Designing a minibinder against a bacterial DUF3090 family protein

The binder covers the edge of a beta sheet, the helix beside it and part of the sheet's face on its target, a bacterial DUF3090 family protein. One strand of the 67-residue binder pairs with that edge, while its helix lies across the face. Every structure and effect on binding here is a computed estimate, presumably sensible but never measured.

Target sequence: MAEERDLGPLVHISAEALGQPGQRRFRLRAMNDRSESAVLWLEKEQLIALGEAIETVLKGEGYNYQRLPLDDREPEAVLPLDAFVEMRLAQLSMGLNREKRCIVLIAGDSQDPDAHDAATVMMEFDYRRGYELRGQISAVVAAGRPPCPLCTGPMDPEGHVCVKTNGHHPH

Starting binder, the first working design: NQEIIVIAMELYEDENGKKIFIPKRVVPEVPTENGEITRETFIREVKKYAKILRKLAREEFERILRQ

Backbone model:
Amino acid sequence: MAEERDLGPLVHISAEALGQPGQRRFRLRAMNDRSESAVLWLEKEQLIALGEAIETVLKGEGYNYQRLPLDDREPEAVLPLDAFVEMRLAQLSMGLNREKRCIVLIAGDSQDPDAHDAATVMMEFDYRRGYELRGQISAVVAAGRPPCPLCTGPMDPEGHVCVKTNGHHPH
Amino acid sequence: NQEIIVIAMELYEDENGKKIFIPKRVVPEVPTENGEITRETFIREVKKYAKILRKLAREEFERILRQ
Repeated sequence: MAEERDLGPLVHISAEALGQPGQRRFRLRAMNDRSESAVLWLEKEQLIALGEAIETVLKGEGYNYQRLPLDDREPEAVLPLDAFVEMRLAQLSMGLNREKRCIVLIAGDSQDPDAHDAATVMMEFDYRRGYELRGQISAVVAAGRPPCPLCTGPMDPEGHVCVKTNGHHPH
Repeated sequence: NQEIIVIAMELYEDENGKKIFIPKRVVPEVPTENGEITRETFIREVKKYAKILRKLAREEFERILRQ
């Protein structure tokens, strides 16, 4: 039986890479104000596409590029050890509501959401969280490069400014 | 009526295990009530168009497999 869950508005959404350089797995973590959380494993290409989709739609909306501080406080919420839903994504869809200035994500673990045992989760967040998520995705994808043995920072193919060699330049 | 944006980000795997990513996008007009899109309407319309986009992505994937 197909199962559908609506987390509604989120208080937290983030992107992460886990594992050793070159063998990283990627996931999204989301939580609403009822401590219901989702862990969504996805391929690097899906994560990149999500970030590009968010950036494209927000630019098209004329979203103020003023850098709101990324919420300088880390999310203080304790994410539950047991996710309310955990899945490997087969499908990911995004909707943008211009009037309410919000984004909805719909994620599924089956190419056919009506299939037996298919699972679907829905979540919603505002433009600001979307912009911040986009930035996290960019950072997570960039961090997939091998770390520098001196400073543990990611290395570009052309090299990088290593803080242990007294370099200070941002990317 | 007002426009929304719907994007489907579909990932498929061919017979050799190669991953093929096929995104699709549409900008439809959706019904309003008193000039507003209700959350119920927004979710329903996103699901509706996401389903259409997934069908288009699957048809493109199947065409790729025939090549």

What happens on mutating phenylalanine 42 to leucine and lysine 47 to asparagine in the binder's helix? Predicted affinity falls sharply. Phe42 rests against target Gly95, Leu96, Asn97 and Val104, whereas the smaller leucine keeps only Val104. Neutral Asn47 loses the salt bridge to target Glu4, so either mutation could be responsible.

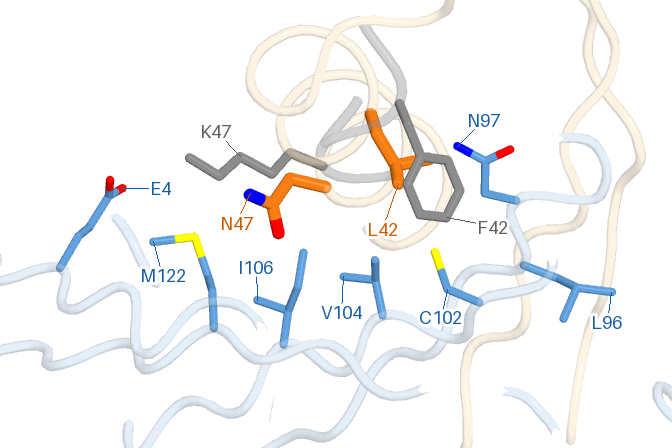
Phenylalanine 42 to leucine and lysine 47 to asparagine, with old side chains gray, new ones orange and target residues, including Glu4 and Val104, blue. Each close-up shows one of several predicted models, with close polar atoms joined by dashes; a bond that most other predictions lack is treated as absent in the text.

What about glutamate 3 to aspartate, isoleucine 5 to glutamate, valine 6 to leucine and glutamate 10 to arginine, in and before the first strand? This variant is expected to be a much weaker binder. Position 5 loses its packing and backbone pairing with target Leu96, suggesting that a charge suits this nonpolar spot poorly.

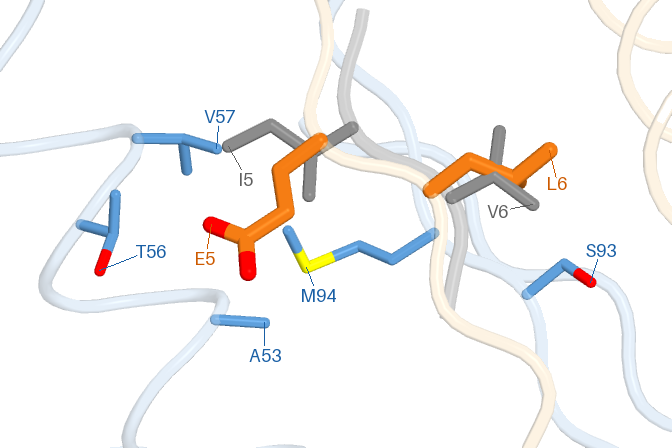
Isoleucine 5 to glutamate and valine 6 to leucine near target Val57 and Ser93, with the old binder overlaid on the new pose.

How do leucine 11 to glutamine and lysine 47 to glutamate fare? Predicted affinity decreases greatly. In the binder's first strand, Gln11 loses contact with target Gln46 and Gln111. Glu47 faces target Glu4, probably turning attraction into repulsion.

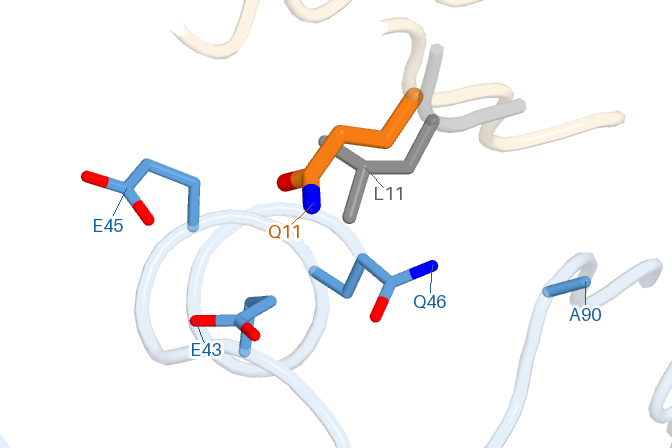
Leucine 11 to glutamine beside target Glu43 and Gln46.

What follows from isoleucine 37 to tyrosine with phenylalanine 42 to serine? Predicted affinity falls. The binder's loop gains packing against target Asn97 and Glu99 through Tyr37, but small, polar Ser42 retains only Asn97. The lost nonpolar contact seems to outweigh the gain.

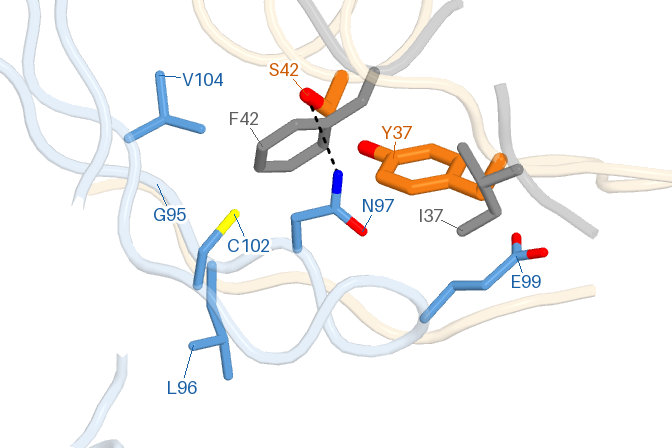
Phenylalanine 42 to serine and isoleucine 37 to tyrosine near target Asn97, Glu99 and Val104.

And arginine 25 to glutamine with arginine 54 to phenylalanine? Predicted affinity rises, and this becomes the working design. On the binder's helix, Phe54 trades a hydrogen bond to target Gln91 for packing across Gln91 and Ser93, while binder Glu10 gains hydrogen bonds to Gln91 and Gln111. Gln25 makes no lasting target contact, though it may still contribute.

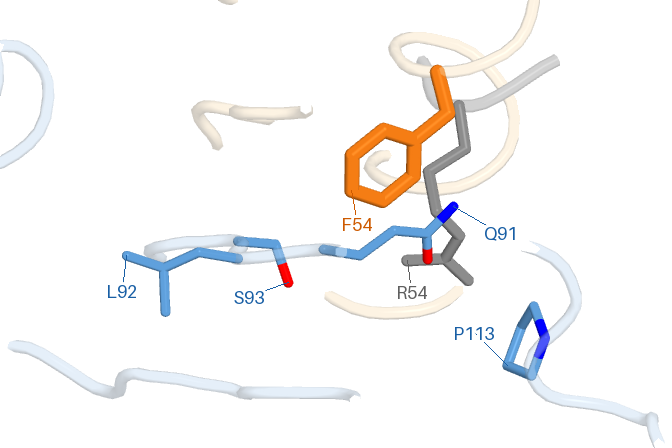
Arginine 54 to phenylalanine beside target Gln91 and Ser93.

What do glutamate 3 to aspartate and lysine 47 to arginine do? Predicted affinity holds about level, and the working design stays. Arg47 preserves the salt bridge to target Glu4. The shorter Asp3 loses the bridge to target Arg98, apparently at little cost.

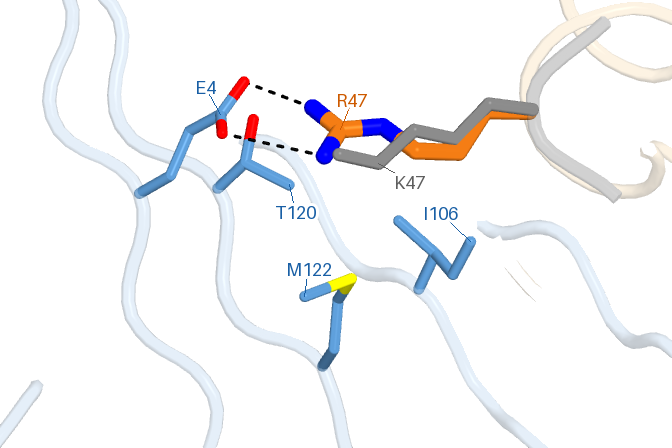
Lysine 47 to arginine near target Glu4 and Ile106.

What comes of isoleucine 7 to tyrosine, isoleucine 37 to leucine, phenylalanine 54 to lysine and arginine 58 to glutamate? A weaker binder is expected. Tyr7 and Leu37 keep their backbone hydrogen bonds, but Lys54 leaves target Gln91 and Ser93 for Gln111. Binder Glu10 also lets go of Gln91, so uncovering that residue may matter.

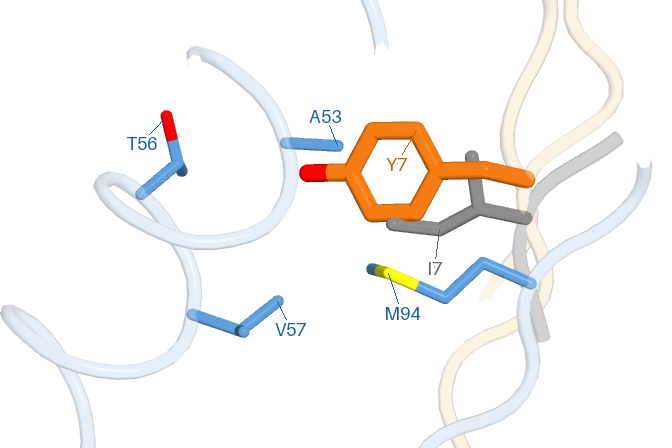
Isoleucine 7 to tyrosine near target Ala53, Val57 and Met94.

How does the binder respond to isoleucine 7 to threonine, alanine 8 to leucine, methionine 9 to isoleucine and lysine 47 to isoleucine? Its predicted affinity falls steeply. Strand pairing survives, but Thr7 gives up side-chain packing against target Ala53 and Met94, and Ile47 cannot form a salt bridge with target Glu4. Both losses plausibly contribute.

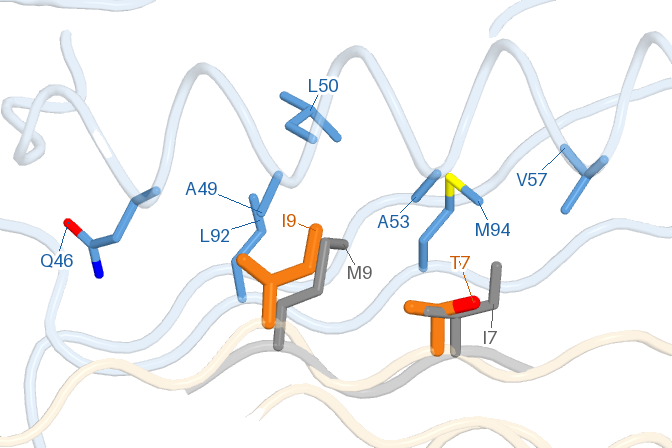
Methionine 9 to isoleucine and isoleucine 7 to threonine near target Leu50, Ala53 and Met94.

What if the loops carry glutamate 3 to tyrosine and glutamate 36 to tyrosine? Predicted affinity decreases sharply. The glutamates form salt bridges with target Arg98 and Lys100, which tyrosines cannot replace. The variant has no reliable placement on the target, so its own contacts are unknown.

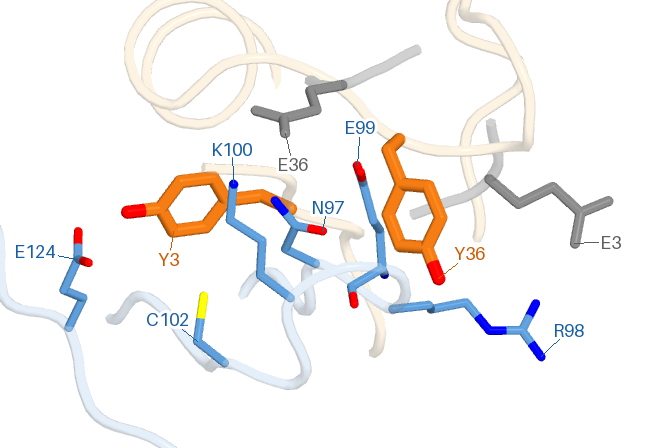
Glutamate 3 to tyrosine and glutamate 36 to tyrosine, overlaid on the earlier pose near target Arg98 and Lys100.

Where do isoleucine 7 to asparagine, leucine 11 to glutamine, arginine 39 to tyrosine and arginine 58 to threonine lead? The result is expected to be a far weaker binder, and its position is uncertain. Possible causes are the newly polar strand residues and the removal of binder Arg39, which bridges to target Asp6 and Glu124.

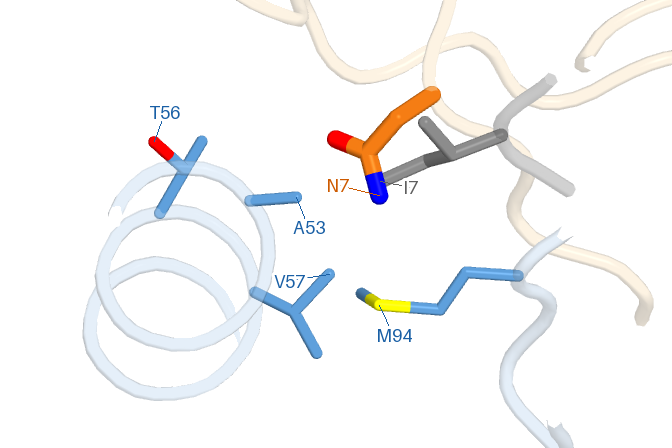
Isoleucine 7 to asparagine near target Ala53 and Met94.

What about isoleucine 7 to tyrosine, glutamate 10 to glutamine, tyrosine 12 to phenylalanine and isoleucine 37 to leucine? Predicted affinity barely moves, and none is kept. Tyr7 covers target Ala53 and Met94 as isoleucine does, and Gln10 still hydrogen-bonds to target Gln91, which may explain the tolerance.

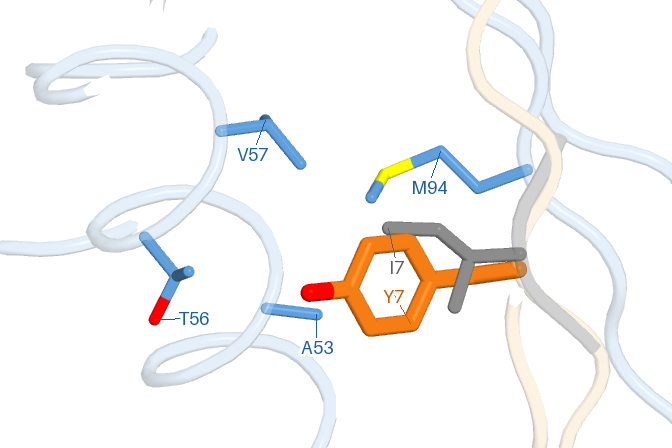
Isoleucine 7 to tyrosine beside target Ala53, Thr56 and Met94.

How do isoleucine 4 to lysine, valine 6 to isoleucine, glutamate 36 to serine and phenylalanine 54 to glutamine compare? Predicted affinity falls a long way. The mutations remove the charge that pairs with target Lys100 and the ring over target Gln91 and Ser93, but without a trustworthy modelled complex the cause stays open.

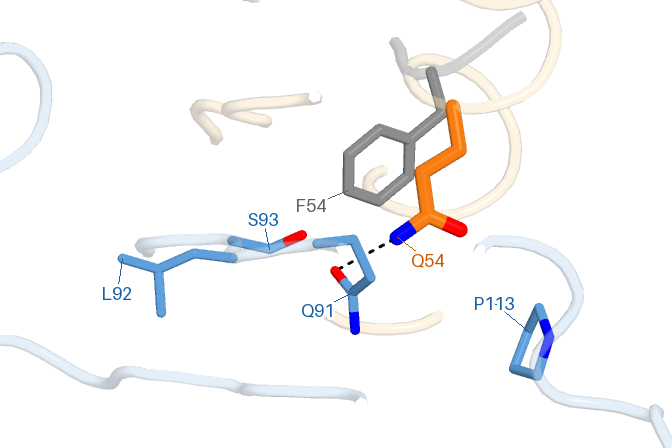
Phenylalanine 54 to glutamine near target Gln91 and Ser93.

What do isoleucine 7 to tyrosine and isoleucine 37 to leucine do by themselves? Predicted affinity is essentially unchanged, and the working design stands. Tyr7 keeps the strand's packing and pairing, while Leu37 only grazes the target. The earlier decrease with this pair therefore probably involves binder Lys54, Glu58 or both.

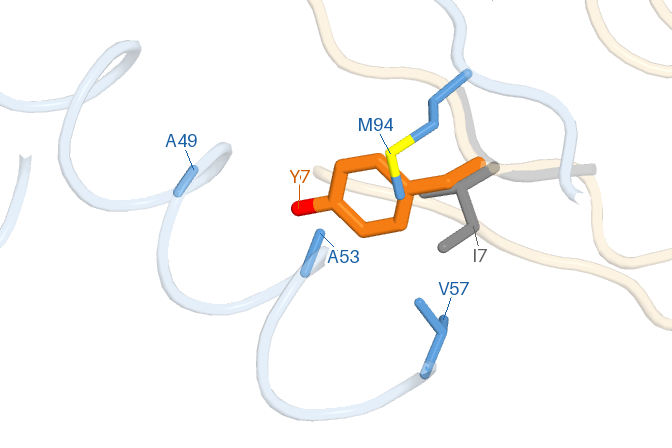
Isoleucine 7 to tyrosine near target Ala49, Ala53 and Met94.

What results from proline 23 to threonine, isoleucine 37 to leucine, isoleucine 43 to leucine and phenylalanine 54 to arginine? Predicted affinity increases, and all four enter the working design. Arg54 hydrogen-bonds to target Gln91 and the Ser110 backbone and lies against Pro113, while binder Leu11 pairs with the backbone of target Ala90. Since gains accompany both removing and restoring Arg54, the companion mutations probably matter.

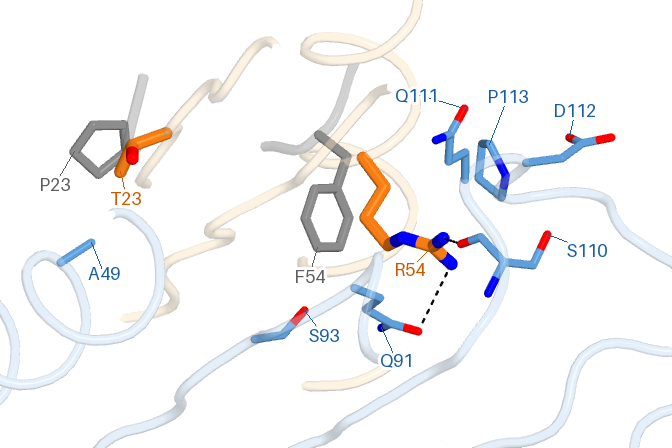
Phenylalanine 54 to arginine and proline 23 to threonine with target Ala49, Gln91, Ser110 and Pro113.

And lysine 19 to arginine, in the binder's second strand? Predicted affinity stays about the same, so lysine remains. Both side chains form a salt bridge with target Glu43 and sit near the like charge of target Arg88.

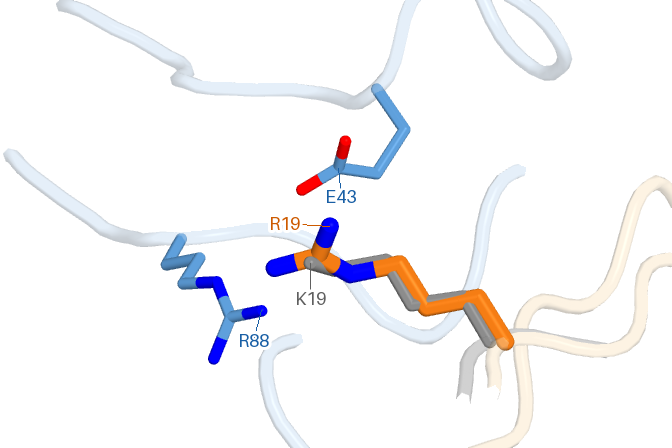
Lysine 19 to arginine near target Glu43 and Arg88.

What is the effect of glutamate 36 to leucine with phenylalanine 42 to tryptophan? Predicted affinity decreases. Leu36 forfeits the salt bridge to target Lys100, and Trp42 reaches target Cys102 but leaves Gly95. The bulkier ring may fit less well, though the lost charge could equally be responsible.

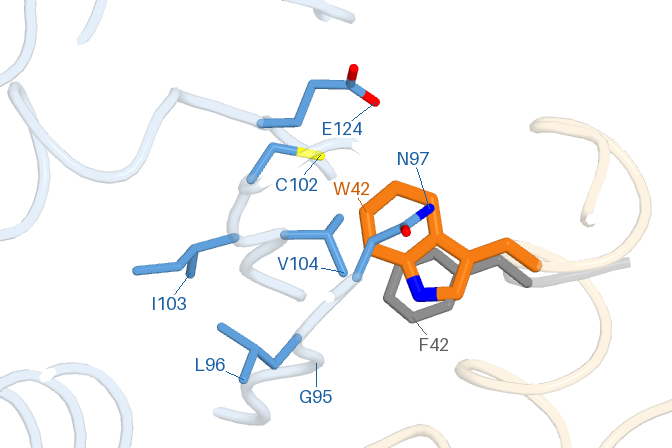
Phenylalanine 42 to tryptophan near target Gly95, Cys102 and Val104.

How about valine 6 to isoleucine, phenylalanine 21 to tyrosine, leucine 37 to proline and phenylalanine 42 to threonine? This is expected to be a much weaker binder. Thr42 replaces broad packing with a hydrogen bond to target Asn97, Pro37 loses the backbone hydrogen bond to target Glu99, and Tyr21 leaves target Glu45 and Ala49. The losses may add up.

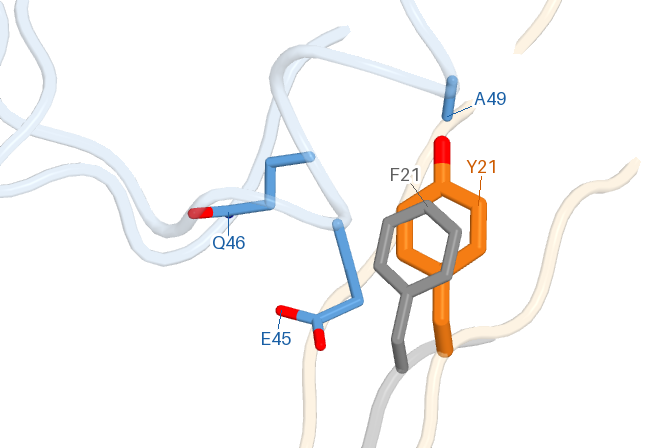
Phenylalanine 21 to tyrosine beside target Glu45, Gln46 and Ala49.

What does phenylalanine 21 to methionine do alone? Predicted affinity rises, and the mutation is kept. From the second strand, Met21 touches the same target helix residues as the ring: Glu45, Gln46 and Ala49. Its flexible chain may fit them more comfortably, although the contacts do not settle the reason.

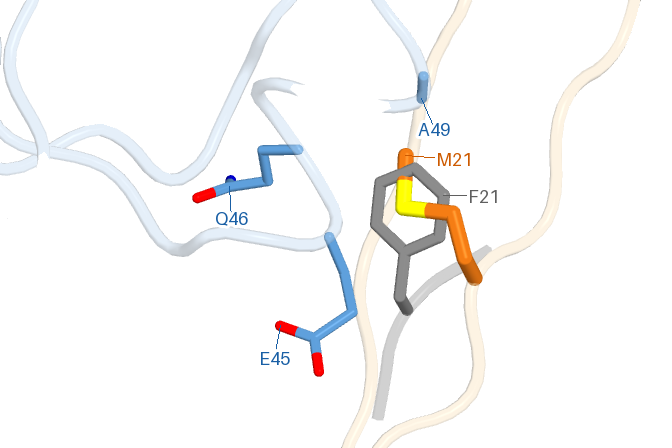
Phenylalanine 21 to methionine beside target Glu45, Gln46 and Ala49.

That variant is the best overall and is expected to be a far stronger binder than the start, from which it differs by Met21, Thr23, Gln25, Leu37 and Leu43.

Final sequence: NQEIIVIAMELYEDENGKKIMITKQVVPEVPTENGELTRETFLREVKKYAKILRKLAREEFERILRQ

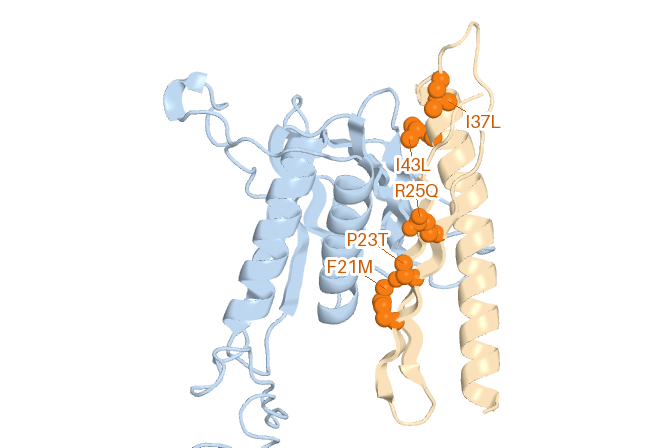
The final complex, with the target pale blue, the binder pale orange and side chains that differ from the start as orange spheres.

The predictions favor a binder strand that pairs with target Leu92, Met94 and Leu96 and presents hydrophobic side chains at positions 5, 7, 9 and 11, with tyrosine tolerated at 7. Against the target's helix, they prefer methionine to phenylalanine at binder position 21. On the binder's helix they favor phenylalanine at 42, arginine at 39 facing target Asp6 and Glu124, lysine or arginine at 47 facing target Glu4, and arginine or phenylalanine at 54 against target Gln91. Glutamate at binder position 36, near target Lys100, also seems worth keeping. The apparent things to avoid, mostly inferred from combined mutations, are small polar or charged residues in the strand's hydrophobic row, replacement of binder Phe42, and loss of the positive charges at 39 and 47.